# Mutating a minibinder against a CheW-like protein

The target was a CheW-like domain-containing protein from a Chloroflexaceae bacterium.

Target sequence: MNLSAHMLLSVEVAGAMYVVQREHIGAMRGIFRPADLEYPDEHGRPMLTRRLADLFALTDSAAPPPTRQHALIVPTRRRSVALLVDRVDELDLSGALINNIQPLPDVLARRLGRPWFSGVLVWEEWCQLVLDLRRIAQDVLKLPA

Starting binder sequence: MKEEYLKIAKKLVKKESLSGKMKESLAEFFADLMEDFGITEEEVKEAVKELAKEIKKIIAEEKDDNVIKSFIKKSK

Structure prediction before any mutation:
Amino acid sequence: MNLSAHMLLSVEVAGAMYVVQREHIGAMRGIFRPADLEYPDEHGRPMLTRRLADLFALTDSAAPPPTRQHALIVPTRRRSVALLVDRVDELDLSGALINNIQPLPDVLARRLGRPWFSGVLVWEEWCQLVLDLRRIAQDVLKLPA
Amino acid sequence: MKEEYLKIAKKLVKKESLSGKMKESLAEFFADLMEDFGITEEEVKEAVKELAKEIKKIIAEEKDDNVIKSFIKKSK
């Protein structure tokens, strides 16, 4: 089974690569300066923004945050959430003979503990975790600031 | 710590009948999971078997699918 190239994106979070579905993303914004983080949501409130690296608890290192980031605007029923990643790349699946999203192995699903990881993309000779951006955004709305 | 996790993952993946490049990819994948999310060696051992099984199925299905696509192309 082959996936079309416009269904998926690759994102970098704290040095690791993940796969996301384009259909979960309503808009993308380049964040090149602090002012780029100052934008309202669809109700005129400051956009609720979270770094995926922080949500995954990967920012305990001494490394400073990157100076360039990308906001993935994920709409939910109540409110959009901006999820920040370090890089966004297109996946070129157009010539791939092997590409498929497999269910997350049960043992990994239990250990990861959160429903943020919806599967594993097998792509030629590559394996990458697939994020469920909608579920992440929904959970962010439930967390205290 | 990543180097030690990578050694463990390589050892576990080596047992599977997969291409050398696929083994390298799986080893990196699981080493990252061990480092970033605390997945244990025993959990990796189980997950490697499960993923390797599914990857082999995908490879077999892709061969059949390519034959079908080639047939459809010629019939036009």
């Amino acid at each position: 089974m082959n996936l079309s190239a416009h269904m998926l994106l690759s994102v970098e979070v704290a040095g690791a690569m993940y796969v996301v579905q384009r259909e979960h993303i309503g808009a993308m914004r380049g964040i090149f300066r602090p002012a780029d983080l100052e934008y309202p949501d669809e109700h005129g409130r400051p956009m609720l923004t979270r770094r995926l690296a922080d949500l995954f608890a990967l920012t305990d290192s001494a490394a400073p945050p990157p100076t360039r980031q990308h906001a993935l605007i994920v709409p939910t029923r109540r409110r959009s959430v901006a999820l920040l990643v370090d890089r966004v790349d297109e996946l070129d699946l157009s010539g791939a003979l092997i590409n498929n999203i497999q269910p997350l192995p049960d043992v990994l699903a239990r250990r990861l503990g959160r429903p943020w990881f919806s599967g594993v993309l097998v792509w030629e000779e590559w394996c990458q975790l697939v994020l469920d951006l909608r579920r992440i955004a929904q959970d962010v709305l439930k967390l205290p600031a | 710590m990543k180097e030690e996790y990578l050694k463990i993952a390589k050892k576990l993946v080596k047992k599977e009948s997969l291409s050398g490049k696929m083994k390298e990819s799986l080893a990196e994948f699981f080493a990252d999971l061990m480092e970033d999310f605390g997945i244990t060696e025993e959990e990796v051992k189980e997950a490697v078997k499960e993923l390797a099984k599914e990857i082999k199925k995908i490879i077999a299905e892709e061969k059949d699918d390519n034959v079908i696509k080639s047939f459809i192309k010629k019939s036009k």

All structures and binding outcomes described here were computed, and none was measured.

## Candidate 1: Glu43 to Trp, Ala47 to Glu

According to the structural model, mutating glutamate 43 to tryptophan and alanine 47 to glutamate sharply decreased binding. In the binder's third helix, Glu43 had formed a salt bridge with target Arg111, and Ala47 had rested against target Pro105 and Leu108. No reliable bound arrangement emerged, and the pair was dropped. Added bulk or a charge on that hydrophobic patch could have been responsible.

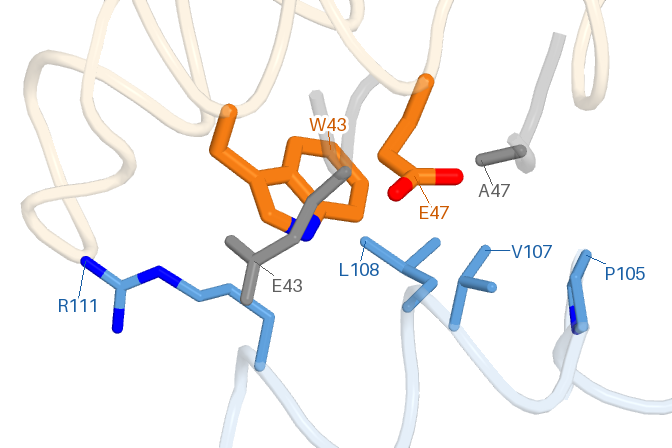
Glutamate 43 to tryptophan and alanine 47 to glutamate near Pro105, Val107, Leu108 and Arg111, with old side chains gray, new ones orange and target residues blue. Throughout, dashed lines are the polar contacts of just the one model drawn; some don't hold up in repeat predictions, and the text doesn't count them.

## Candidate 2: Lys21 to Glu, Phe37 to Leu

With lysine 21 to glutamate and phenylalanine 37 to leucine, expected binding was far weaker than the working design's. In the binder's second helix, Lys21 had touched target Glu125, and Phe37 had lain against target Leu112 and Phe117. This discarded candidate could not be placed confidently, leaving both charge repulsion and the lost aromatic ring as suspects.

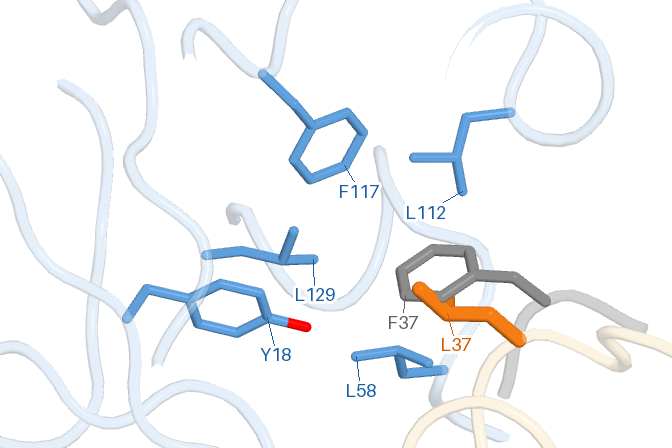
Phenylalanine 37 to leucine among target Tyr18, Leu58, Leu112, Phe117 and Leu129.

## Candidate 3: Gly38 to Glu, Asn66 to Val

The model suggested that glycine 38 to glutamate with asparagine 66 to valine lowered affinity, so neither was kept. Binder loop position 38 retained its backbone hydrogen bond to target Arg111, but the binder shifted, and its third-helix positions 62 and 66 left target Leu97. The loop may have needed glycine's flexibility, though neither mutation was tested alone.

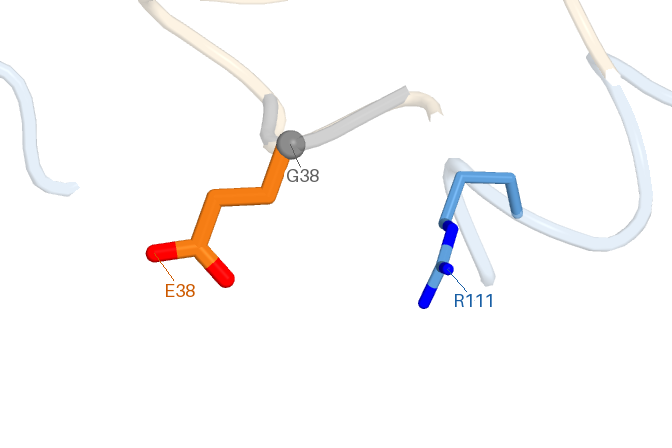
Glycine 38 to glutamate beside target Arg111.

## Candidate 4: Ser25 to Ala, Ile39 to Val

The variant with serine 25 to alanine and isoleucine 39 to valine probably bound more strongly, by prediction, and became the working design. In the second helix, Ser25 had hydrogen-bonded to the target backbone at Glu125 and Cys127; alanine instead nestled against target Glu125 and Trp126. Loop residue Val39 preserved the contacts with target Leu108 and Arg111. Alanine's compact fit and helix preference may have outweighed the lost polar bonding.

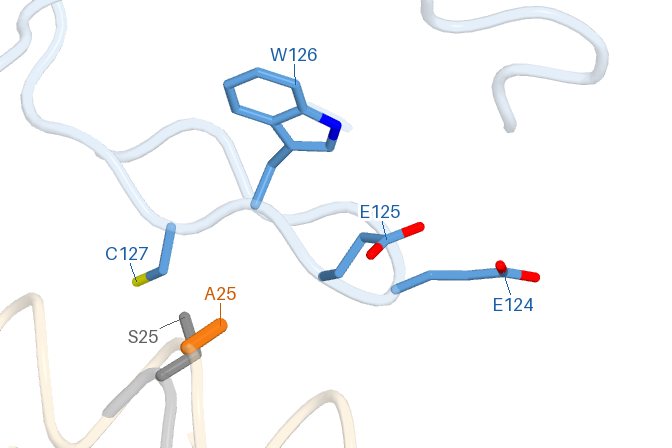
Serine 25 to alanine beside target Glu124, Glu125, Trp126 and Cys127.

## Candidate 5: Val39 to Gln, Glu61 to Leu

With valine 39 to glutamine and glutamate 61 to leucine, predicted engagement likely faded, and the pair was rejected. Binder Gln39 still reached target Leu108 and Arg111, while position 61 had no lasting contact either way. A polar amide plausibly suited the target's leucine less well than valine had.

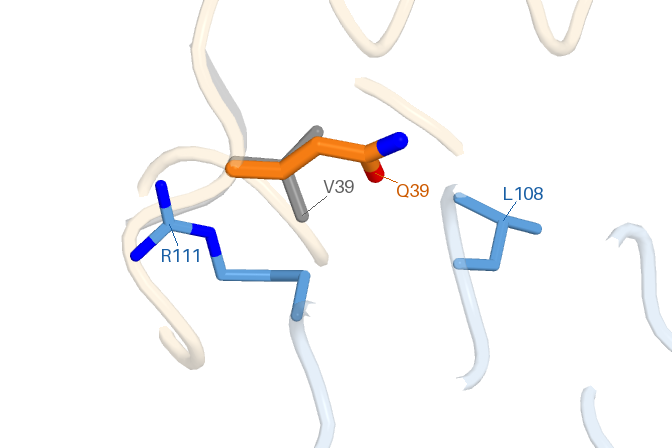
Valine 39 to glutamine against target Leu108 and Arg111.

## Candidate 6: Glu43 to Gln, Ile55 to Gly

It seemed that glutamate 43 to glutamine with isoleucine 55 to glycine left predicted affinity about where it was. Binder Gln43 stayed against target Val107 and Arg111 without the salt bridge, and Gly55 gave up most third-helix packing on target Val122. The binder moved, gaining backbone hydrogen bonds from positions 37 and 38 to Arg111, which perhaps compensated. The working design stood.

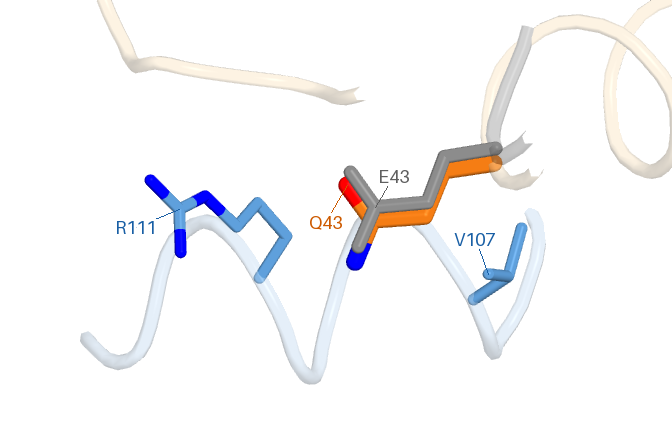
Glutamate 43 to glutamine near target Val107 and Arg111.

## Candidate 7: Leu26 to Ile, Ile58 to Ser

According to the structural model, leucine 26 to isoleucine with isoleucine 58 to serine increased binding, and both were carried forward. In the second helix, Ile26 added target Val122 to the existing Cys127 contact. In the third, Ser58 hydrogen-bonded to target Gln102, which isoleucine had only leaned on. Binder Leu51 moved from target Pro105 to Gln102 and Val122, and binder Glu46 gained a salt bridge with target Arg110. Any of these could have contributed.

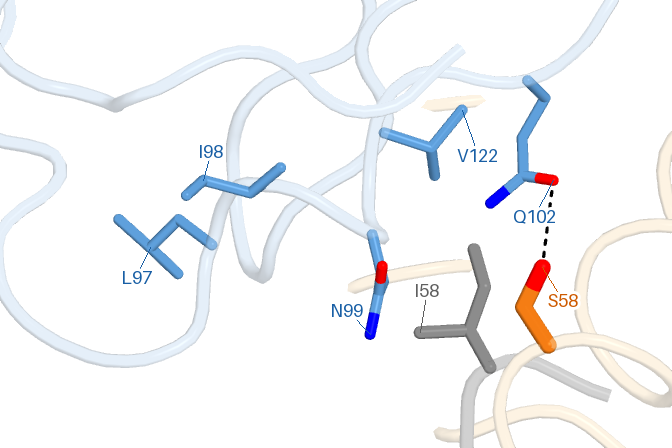
Isoleucine 58 to serine near target Leu97, Asn99, Gln102 and Val122.

## Candidate 8: Lys21 to Ala, Lys63 to Gly

For lysine 21 to alanine with lysine 63 to glycine, expected binding was on par with the working design's, and neither was adopted. Binder Lys21 had only grazed target Glu124 and Glu125, and alanine still grazed the latter. Position 63 had no stable contact, so apparently little was lost.

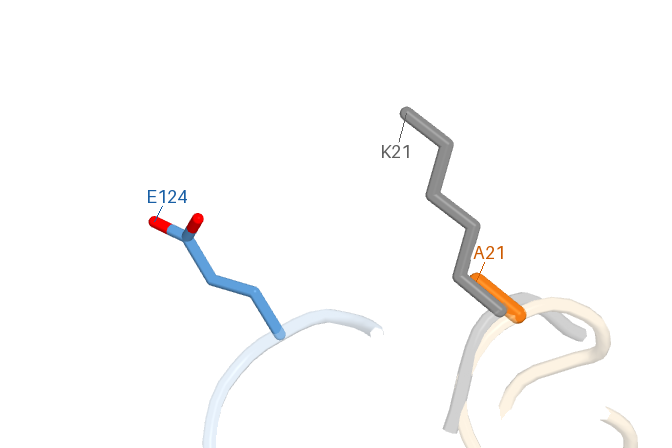
Lysine 21 to alanine near target Glu124.

## Candidate 9: Asp36 to Asn, Ser58 to Leu

The model suggested that aspartate 36 to asparagine with serine 58 to leucine left affinity lower, so both were discarded. Second-helix Asn36 kept its contact with target Leu58. The binder's own Leu58 traded the hydrogen bond to target Gln102 for contact with Asn100, and binder Ile26 lost target Val122. Together with candidate 7, this hinted that the polar stretch preferred a small polar neighbor.

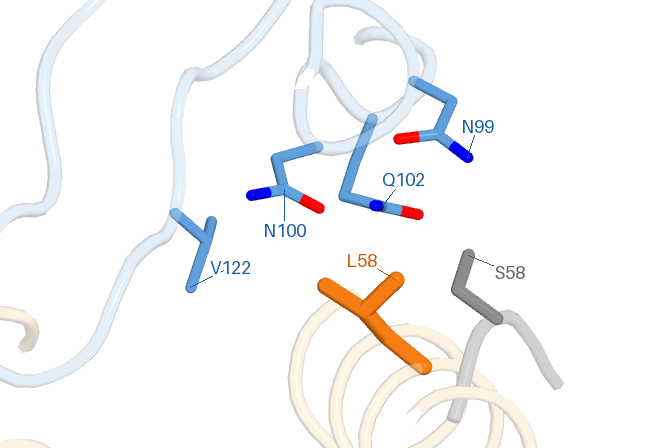
Serine 58 to leucine among target Asn99, Asn100, Gln102 and Val122.

## Candidate 10: Leu12 to Tyr, Lys21 to Glu

In the model, the variant with leucine 12 to tyrosine and lysine 21 to glutamate probably bound about as strongly, and was not retained. Position 12, in the first helix, stayed off the interface. Binder Glu21 sat against target Glu125 despite their like charges. That tolerance pointed to leucine 37 as the likelier problem in candidate 2, although the surrounding sequence had since changed.

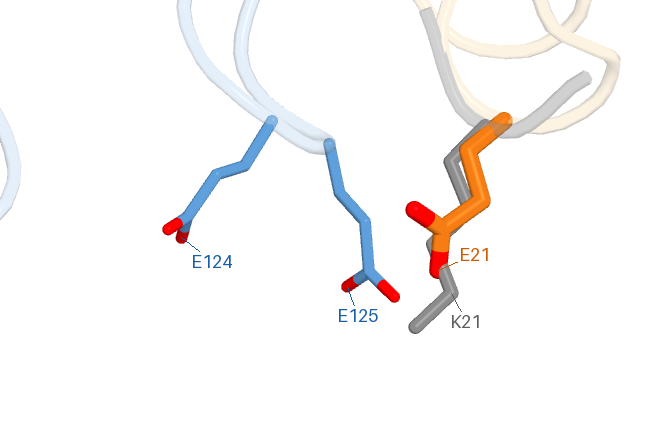
Lysine 21 to glutamate near target Glu124 and Glu125.

## Candidate 11: Leu51 to Ser, Glu54 to Ile

With leucine 51 to serine and glutamate 54 to isoleucine, predicted engagement fell steeply, and the pair was rejected. In the third helix, Leu51 had covered target Gln102 and Val122, whereas serine merely brushed Pro105. Ile54 preserved the contact with target Pro103. Binder Ile26 and Phe30 also lost target Val122 and Leu108, respectively, suggesting that Leu51 had supported a wider hydrophobic cluster.

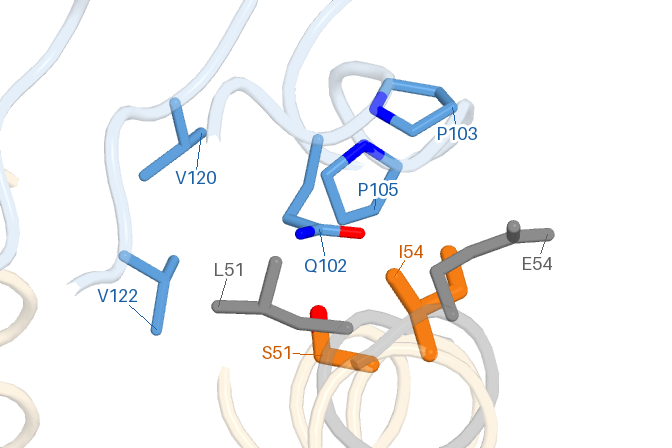
Leucine 51 to serine and glutamate 54 to isoleucine near target Gln102, Pro103, Pro105 and Val122.

## Candidate 12: Asp32 to Arg, Phe71 to Leu

It seemed that aspartate 32 to arginine with phenylalanine 71 to leucine raised predicted affinity, and this became the working design. Second-helix Arg32 just reached target Ala16, which aspartate had not, while third-helix position 71 remained off the interface. Binder Glu54 gained contact with target Gln102, and the salt bridge to target Arg110 disappeared. These small changes did not clearly explain the gain.

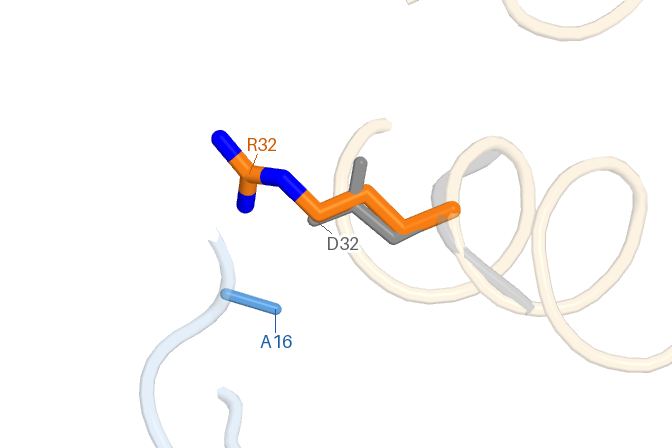
Aspartate 32 to arginine near target Ala16.

## Candidate 13: Met22 to Glu, Phe37 to Tyr

According to the structural model, methionine 22 to glutamate with phenylalanine 37 to tyrosine left binding essentially unaffected; neither was kept. Second-helix Glu22 loosened methionine's contact with target Val122. Binder Tyr37 lost target Phe56 and Phe117, but kept Leu112, reached Leu58 and hydrogen-bonded to Tyr18. Retaining an aromatic ring may have been why it fared better than leucine.

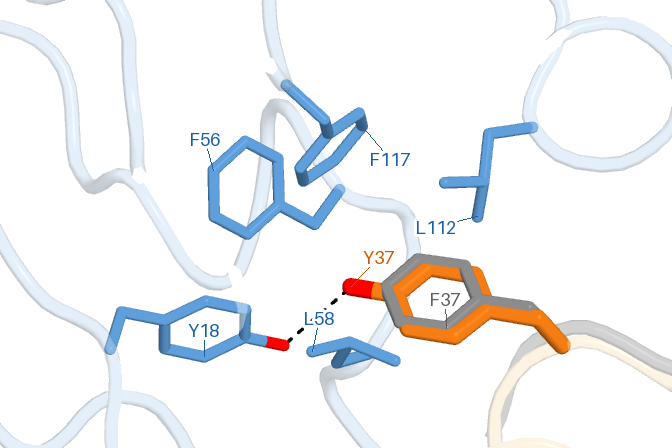
Phenylalanine 37 to tyrosine among target Tyr18, Phe56, Leu58, Leu112 and Phe117.

## Candidate 14: Glu50 to Asp, Glu62 to Asn

For glutamate 50 to aspartate with glutamate 62 to asparagine, expected binding matched the working design's, which stayed in place. Third-helix Asp50 still touched target Pro105 but lost both the backbone hydrogen bond to Asp106 and the close approach to its negative charge, possibly an even trade. Binder Asn62 skimmed target Asn99, and binder Ser58 switched its hydrogen bond from Gln102 to the Asn99 backbone.

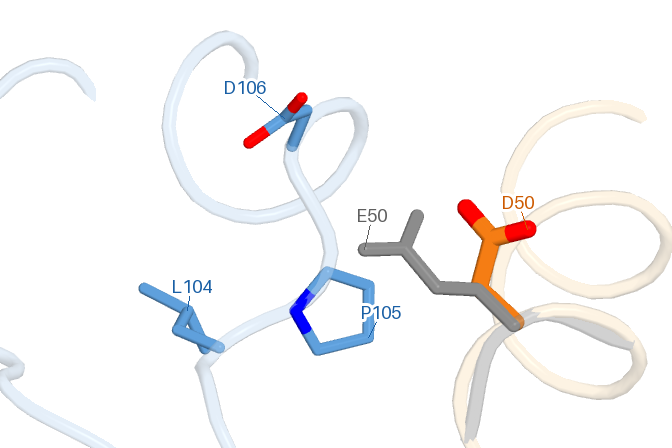
Glutamate 50 to aspartate near target Leu104, Pro105 and Asp106.

## Candidate 15: Ile26 to Leu, Arg32 to Asn

The model suggested that isoleucine 26 to leucine with arginine 32 to asparagine lowered affinity, so both were dropped. Binder position 26 made only glancing contact with target Cys127 either way, Asn32 no longer reached target Ala16, and binder Phe30 lost target Leu108. Each mutation removed a residue from an earlier gain, but their effects could not be separated.

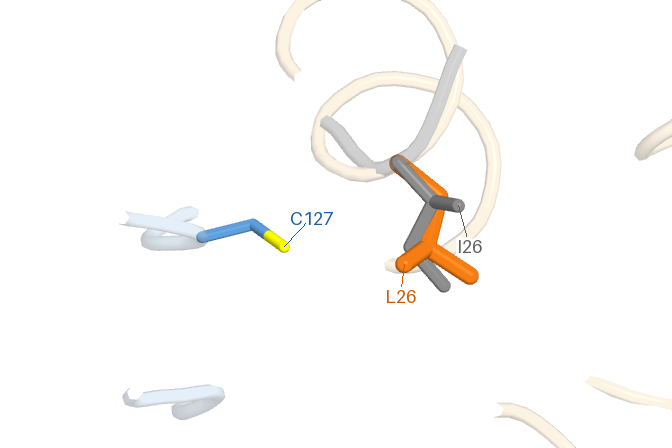
Isoleucine 26 to leucine beside target Cys127.

## Candidate 16: Thr40 to Phe, Glu46 to Trp

The variant with threonine 40 to phenylalanine and glutamate 46 to tryptophan probably bound as strongly in the model, and was not adopted. Binder loop residue Phe40 lay against target Arg111 more fully than threonine had, while third-helix Trp46 made less contact with target Val107 than glutamate. Large rings apparently brought no net benefit here.

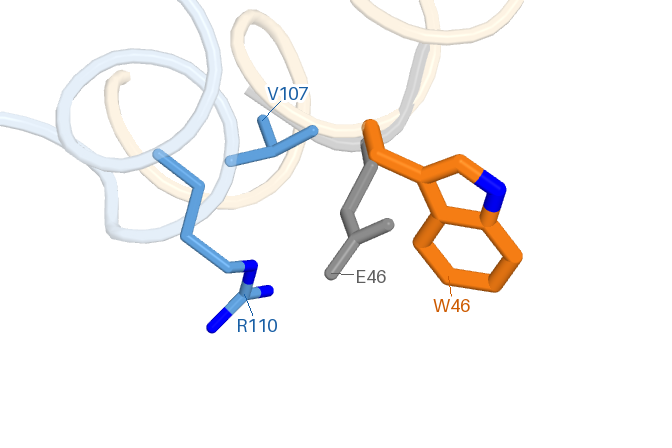
Glutamate 46 to tryptophan near target Val107 and Arg110.

## Candidate 17: Glu50 to Gln, Ile55 to Val

With glutamate 50 to glutamine and isoleucine 55 to valine, predicted engagement likely remained steady, and the working design stood. Binder Gln50 kept the target Pro105 contact and Asp106 backbone hydrogen bond without the like charge, suggesting that repulsion had cost little. Binder Val55 reached target Gln102 and Val122, as isoleucine had.

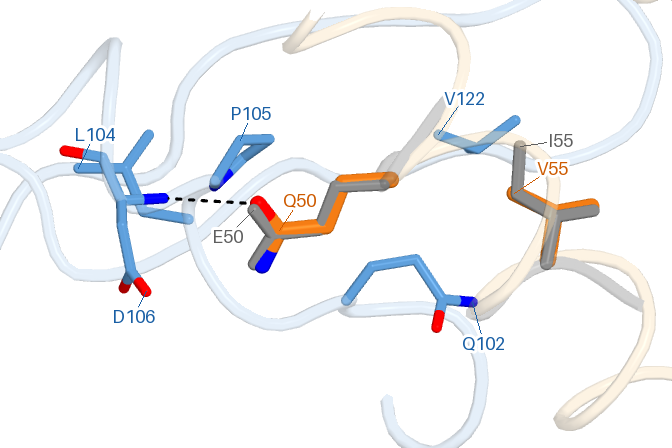
Glutamate 50 to glutamine and isoleucine 55 to valine near target Gln102, Pro105, Asp106 and Val122.

## The final design

Candidate 12 was the best overall, with a confidently modelled interface and predicted binding far stronger than the starting design's. It carried Ala25, Ile26, Arg32, Val39, Ser58 and Leu71.

Final binder sequence: MKEEYLKIAKKLVKKESLSGKMKEAIAEFFARLMEDFGVTEEEVKEAVKELAKEIKKSIAEEKDDNVIKSLIKKSK

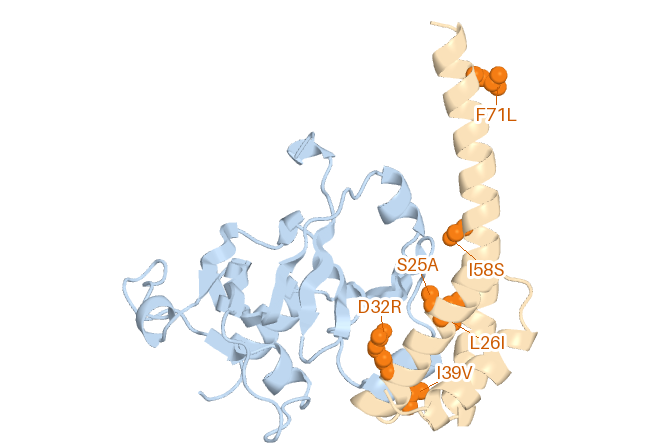
The final complex, with the target pale blue, the binder pale orange and side chains that differ from the start as orange spheres.

## What the target wanted from a binder

The predictions favored a hydrophobic face on the binder's second and third helices. Phe29 covered target Val120 and Cys127 through Leu129, while Phe30 and Leu33 met target Leu108; these three were never mutated. Position 37 appeared to need an aromatic ring near target Leu112, and position 51 a substantial hydrophobic side chain near Val122. Beside target Leu108, small nonpolar Val39 and Ala47 were favored.

At the edges, the predictions favored alanine at 25 against target Trp126 and serine at 58 near Gln102, along with Ile26 and Arg32, though all arrived in paired mutations. Binder positions 21, 50 and 55 were tolerant, and no salt bridge appeared essential.

The predictions argued against polar or charged replacements at binder positions 39, 47 and 51, leucine at 37 or 58, and possibly tryptophan at 43 or the loss of Gly38.